Engineer: The target is the FAD assembly factor SdhE from Rhodospirillales: MADATYLRKKLLFQCQHRGTRELDLVLGPFAQANLETMDRDELLALAAFLNEPDPDIYDWLTGHTTLPDRLRSPAIDRLVALGRARLGGQG

The starting minibinder has 74 residues: SDIWDEFDWDYAERAIDELDSDLDEDEFLDLSLILFDNLMERNGLTDEDYERYLREFKRRLRRIMRRFRRRRAQ

In silico complex, binder last:
């Protein structure tokens, strides 16, 4: 409850400050649209996803590689779908 | 030569200044250190340089913390 408030603020900050323009096009808007309605399990799934190296995140969001099963959840599947719509489609 | 040429101090200060005023000081420091570690990694800076950059970051952070506290008081 109180922990989720900080976790949302932390995740928003992390999504907005990855430092690559391609990731900012996906992560920032996703966080702004979704963080307020995500439950704790979804927030933790996003935290785990964001802990992966940026090159791996980029490859998953563009569709160059497949998202590992250990990172899958409904929220992350939505994030990857957004990435493919905005960055991907061409391999 | 100069460690500051490779680290984007202006970007770091702006990002930290934008942090939510609802954060307490421990949360503010936690996020500030996360940003610092990300910038070290992004710039390819080694463990050898870590302590030098951290000292400068802490020096700048005192100034930024005063601004953060002022924002919280408003």
């Amino acid at each position: 409850m109180a922990d989720a408030t900080y976790l949302r603020k932390k995740l928003l900050f992390q999504c907005q400050h990855r430092g690559t323009r391609e990731l900012d096009l996906v992560l920032g808007p996703f966080a702004q649209a979704n963080l307020e309605t995500m439950d704790r399990d979804e927030l933790l799934a996003l935290a785990a996803f964001l802990n992966e190296p940026d090159p791996d995140i980029y490859d998953w969001l563009t569709g160059h590689t497949t998202l590992p099963d250990r990172l899958r959840s409904p929220a992350i599947d939505r994030l990857v779908a957004l990435g493919r719509a905005r960055l991907g489609g061409q391999g | 030569s100069d460690i500051w040429d490779e680290f984007d101090w202006d970007y770091a200060e702006r990002a930290i200044d934008e942090l939510d005023s609802d954060l307490d000081e421990d949360e503010f420091l936690d996020l500030s250190l996360i940003l610092f570690d990300n910038l070290m990694e992004r710039n390819g800076l080694t463990d050898e340089d870590y302590e030098r950059y951290l000292r400068e970051f802490k020096r700048r952070l005192r100034r930024i913390m005063r601004r953060f506290r002022r924002r919280r008081a408003q």

Where does it sit?

Analyst: Along a target helix bearing Tyr6, Lys9, Lys10 and Phe13, and the following loop with His17 and Gly19. Binder Ala15, Leu19, Leu31 and Leu35 surround Phe13, with polar contacts on either side. All structures and effects here are computed predictions, and real binding may differ.

Engineer: Call the best design so far the template, and compare each candidate with it. Would Asp30Val make it hold the target more firmly?

Analyst: No, less firmly, by prediction. Binder Asp30, in helix 2, hydrogen-bonds to target Tyr6. Valine cannot make that bond, which may explain why the candidate has no reliable placement.

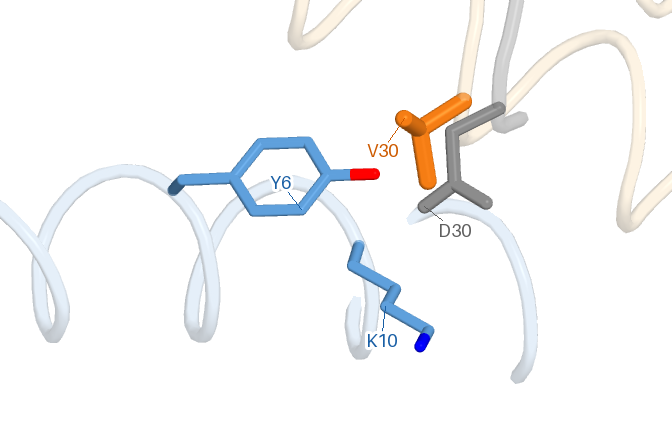
Asp30Val is overlaid on the earlier pose by target Tyr6 and Lys10, with the old side chain gray, the new orange and target residues blue. Only one of the repeated predictions is pictured each time, with dashes for its possible hydrogen bonds; the text follows the consensus of the predictions, so the two can differ.

Engineer: Does the Glu6Tyr candidate lose affinity?

Analyst: No, it gains predicted affinity and becomes the template. Binder Glu6, in a loop, has no lasting contact, and the tyrosine only grazes target Asp24. The benefit may be indirect: binder Trp4 now rests on target Arg21 and binder Phe7 on target Gly19, although binder Asp2 nears the like-charged target Glu22.

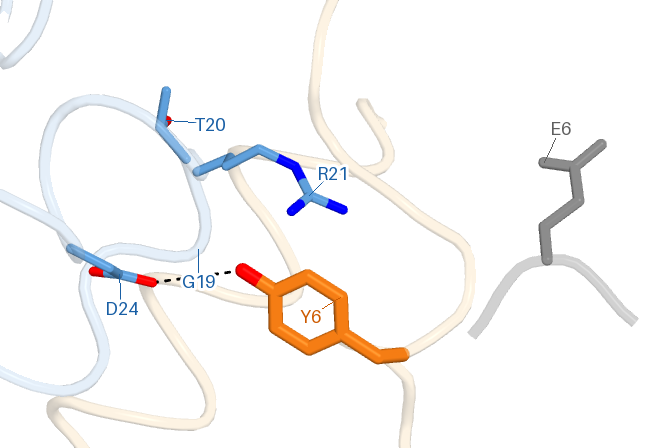
Glu6Tyr is shown in the new pose with target Gly19, Thr20, Arg21 and Asp24.

Engineer: What's the verdict on Asp30Ile?

Analyst: Very unfavourable, with much weaker predicted binding. In this template, binder Asp30 forms a salt bridge with target Lys10 besides its bond to target Tyr6. Isoleucine offers neither, a likely reason the docking becomes uncertain.

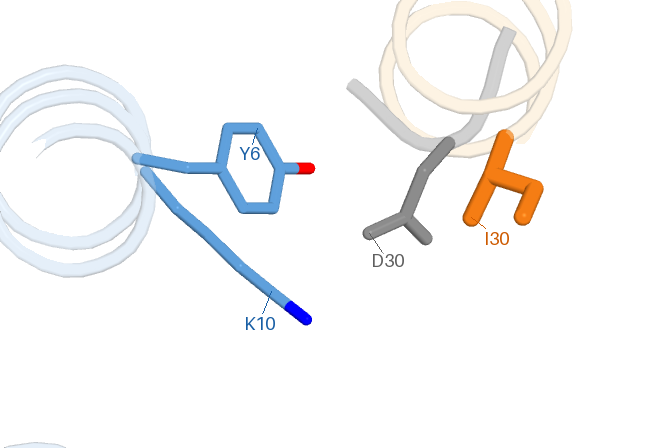
Asp30Ile is overlaid on the earlier pose beside target Tyr6 and Lys10.

Engineer: If Phe68Met were made, would the binder lose grip?

Analyst: Yes, its grip is expected to loosen. Binder Phe68, in helix 3, has no regular target partner, so contacts don't explain why the candidate fails to settle. Perhaps the ring supports the binder's own fold.

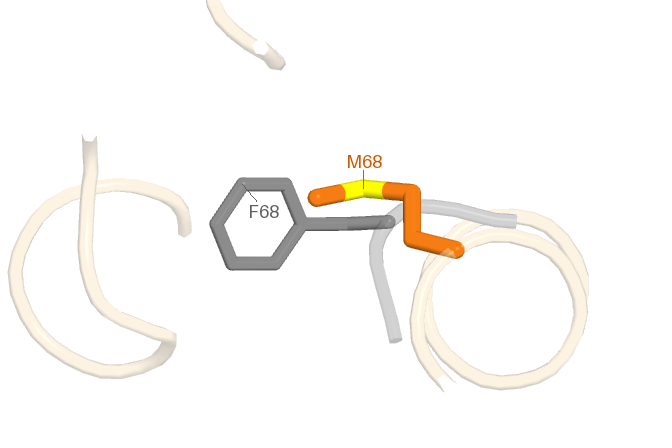
Phe68Met is shown with no target residue close enough to draw.

Engineer: How does Ile16Val affect recognition of the target?

Analyst: Predicted recognition suffers badly. Binder Ile16, in helix 1, only brushes target Phe13, yet with valine no dependable arrangement emerges. Removing one carbon may disturb the hydrophobic packing around that ring, though so light a contact hardly explains so large a loss.

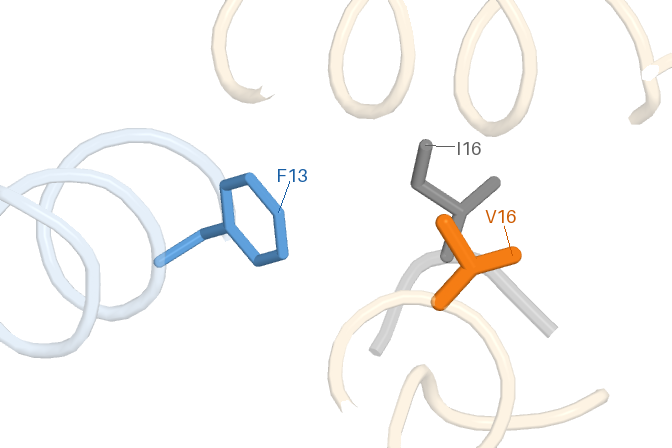
Ile16Val appears next to target Phe13.

Engineer: Say what Asp20Ser does to the interaction.

Analyst: It greatly loosens the modelled interaction. Binder Asp20, in the loop after helix 1, forms a salt bridge with target Lys9. Serine is shorter and uncharged, and the binder's position becomes doubtful, suggesting that the charge pair anchors this loop.

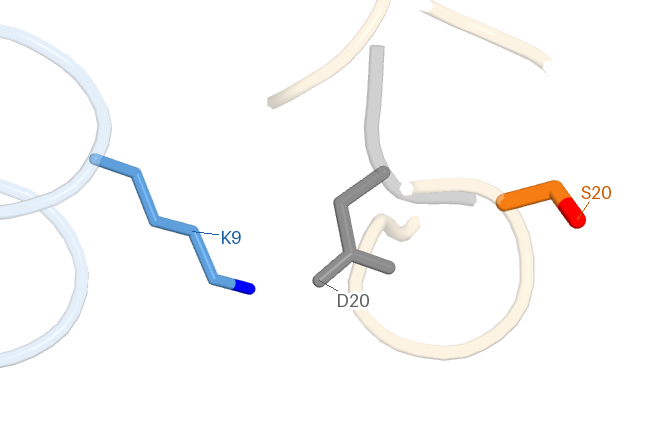
Asp20Ser appears beside target Lys9.

Engineer: With Leu39Phe, would the binder hold on more firmly?

Analyst: Yes, more firmly in the prediction, making this the template. Neither side chain at this helix 2 position steadily touches the target, but the binder shifts. Its Ala15 and Ile16 now lie against target Phe13, and its Leu19 against target Lys9. Binder Trp4 and Phe7 lose their contacts, while binder Asp2 leaves target Glu22. The larger ring may act through internal packing that presents helix 1 better.

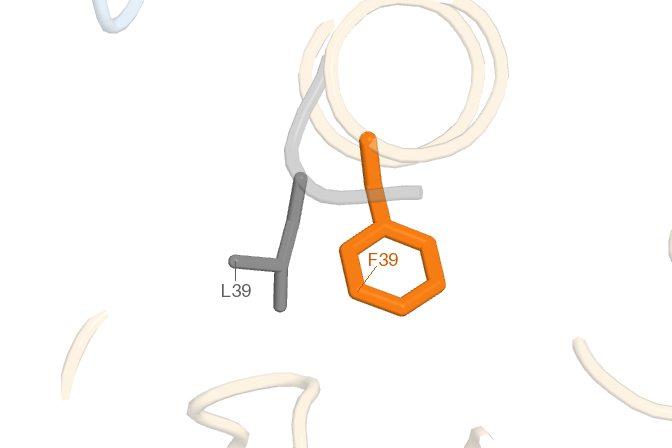
Leu39Phe is shown with no target residue in drawing range.

Engineer: Does the Leu23Phe candidate lose affinity?

Analyst: Yes, much predicted affinity is lost. Binder Leu23, in the loop before helix 2, nestles against target Tyr6. Phenylalanine is also hydrophobic but yields no convincing complex, possibly because its broad, rigid ring does not fit.

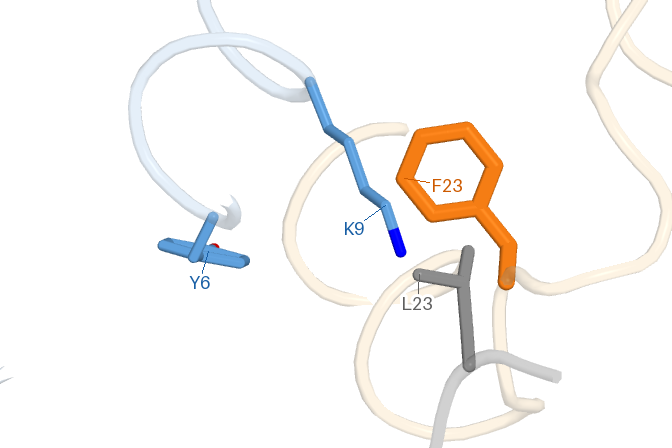
Leu23Phe appears with target Tyr6 and Lys9.

Engineer: What's the verdict on Glu27Gln?

Analyst: Neutral. Predicted binding is about the same, and the template stays. Binder Glu27, in helix 2, leans on target Tyr6. The similarly sized glutamine keeps that contact and adds a backbone hydrogen bond to the same residue, so the negative charge seems dispensable.

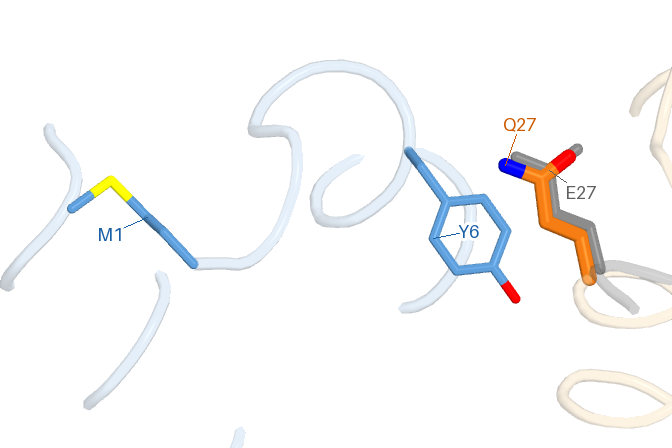
Glu27Gln appears with target Met1 and Tyr6.

Engineer: Would Ile34Gln cost the binder grip?

Analyst: Yes, its modelled grip loosens sharply. Binder Ile34, in helix 2, fits against target Lys10, Phe13 and Gln14. With glutamine the binder cannot be placed reliably, probably because a polar amide poorly suits the aromatic ring and the carbon stretches of those side chains.

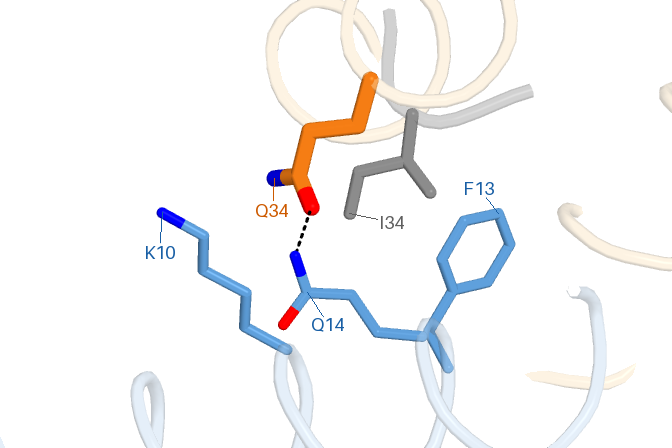
Ile34Gln appears among target Lys10, Phe13 and Gln14.

Engineer: Help me understand the effect of Ile64Pro on recognition.

Analyst: Predicted recognition improves, and this becomes the template. Neither residue at this helix 3 position keeps a target contact. Elsewhere, binder Ala15 meets target His17 and binder Leu31 meets target Tyr6, while binder Ile16 leaves target Phe13 and binder Leu19 leaves target Lys9. Proline tends to bend or break helices and might adjust the fold, but this exchange of contacts doesn't clearly explain the gain.

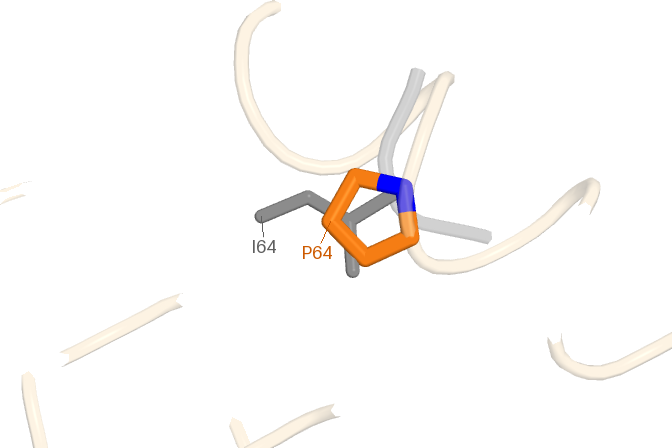
Ile64Pro is shown in the new pose, with no target residue near enough to draw.

Engineer: Say what Leu23Trp does to the interaction.

Analyst: It loosens the predicted interaction severely. Binder Leu23 still lies against target Tyr6 in the template, whereas tryptophan leaves the docking unresolved. As with phenylalanine, an aromatic ring may be too bulky for this loop.

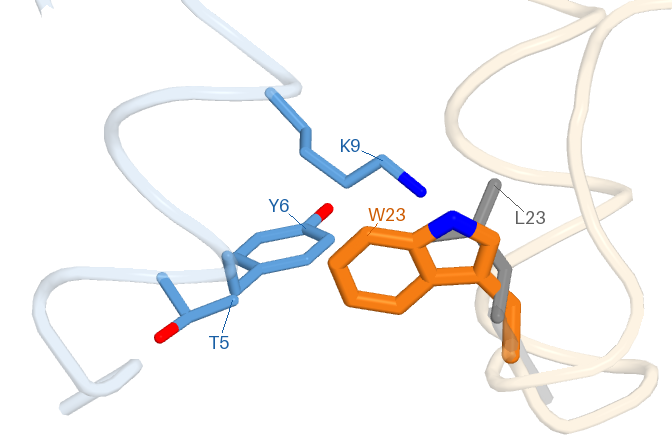
Leu23Trp appears with target Thr5, Tyr6 and Lys9.

Engineer: Would Asp49Asn give a firmer hold?

Analyst: No, the expected hold is about as firm as before, so the template is kept. Neither residue at this helix 3 position engages the target. Binder Ala15 loses its contact with target His17, apparently at little cost.

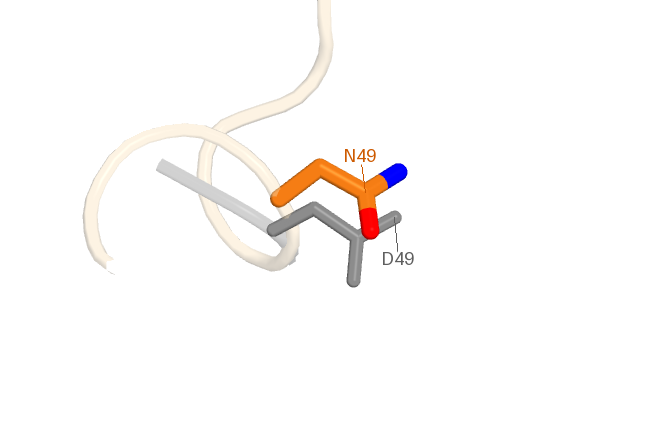
Asp49Asn is shown without any nearby target residue.

Engineer: Does the Glu27Trp candidate lose affinity?

Analyst: Yes, computed affinity falls steeply. Tryptophan keeps the glutamate's contact with target Tyr6 and reaches target Lys9, while binder Ile16 regains target Phe13. However, binder Leu23 and Leu31 both lose target Tyr6, and Leu31 also loses target Lys10. Since glutamine is tolerated, the likely trouble is bulk that displaces neighbours.

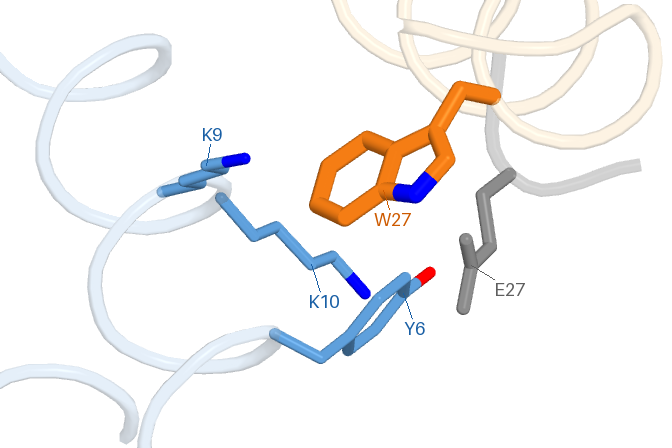
Glu27Trp appears with target Tyr6, Lys9 and Lys10.

Engineer: What's the verdict on Ala12Leu?

Analyst: Favourable: predicted binding improves, and the substitution joins the template. Neither residue at this helix 1 position contacts the target consistently. Yet binder Ile16 returns to target Phe13, and binder Leu19 gains target Lys9 and Leu12. In exchange, binder Ala15 leaves target His17, and binder Leu23 and Leu31 leave target Tyr6. The larger side chain may seat helix 1 better.

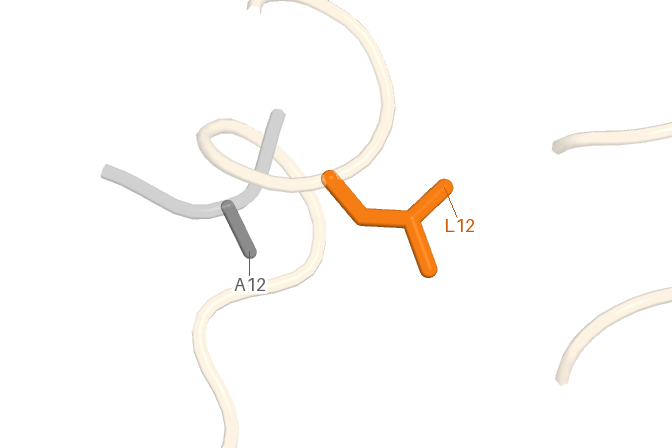
Ala12Leu is shown with no target residue close enough to include.

Engineer: If Thr46Glu were made, would the binder lose grip?

Analyst: No, its predicted grip stays about the same, and the template stands. In the loop after helix 2, neither threonine nor glutamate has a steady target partner, which probably leaves the added charge with little influence.

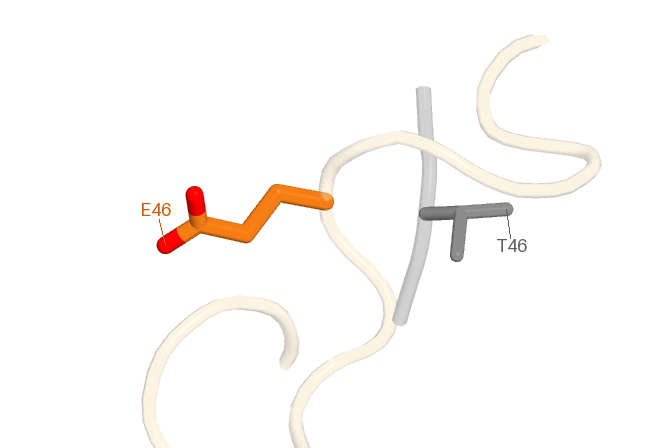
Thr46Glu is shown in the new pose, without nearby target residues.

Engineer: Which design comes out best?

Analyst: The one carrying Glu6Tyr/Ala12Leu/Leu39Phe/Ile64Pro: SDIWDYFDWDYLERAIDELDSDLDEDEFLDLSLILFDNFMERNGLTDEDYERYLREFKRRLRRPMRRFRRRRAQ

It is predicted to bind far better than the start, with a confidently modelled interface.

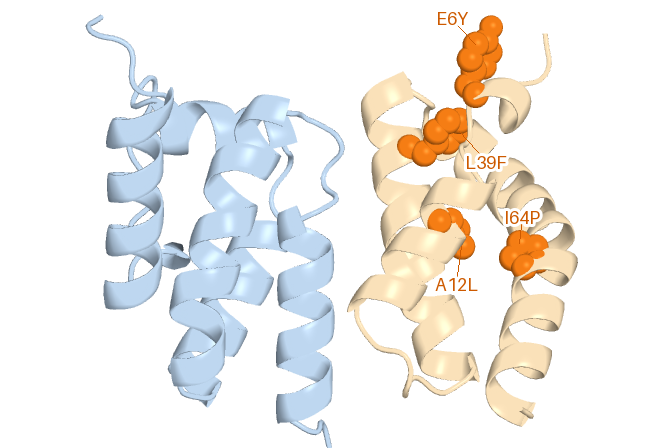
The final complex shows the target in pale blue, the binder in pale orange and the substituted side chains as orange spheres.

Engineer: So what does this target want from a binder?

Analyst: The predictions favour a hydrophobic patch around target Phe13, built from binder Ala15, Ile16, Leu19, Leu31, Ile34 and Leu35. Beside it they favour carboxylates: binder Asp20 for target Lys9, and binder Asp30 for target Lys10 and Tyr6. Hydrogen bonds complete the modelled site, from binder Tyr11 to target His17, and from binder Asn38, Glu41 and Arg42 to the backbones of target His17, Asp54 and Arg18 respectively, though no substitution tests these.

They disfavour removing either aspartate's charge, shortening binder Ile16, making position 34 polar, putting aromatics at 23 or tryptophan at 27, and trading binder Phe68 for methionine. Position 27 accepts glutamate or glutamine. Every gain comes from a position with little or no target contact, so the predictions favour preserving the contact residues while varying those that may set their placement.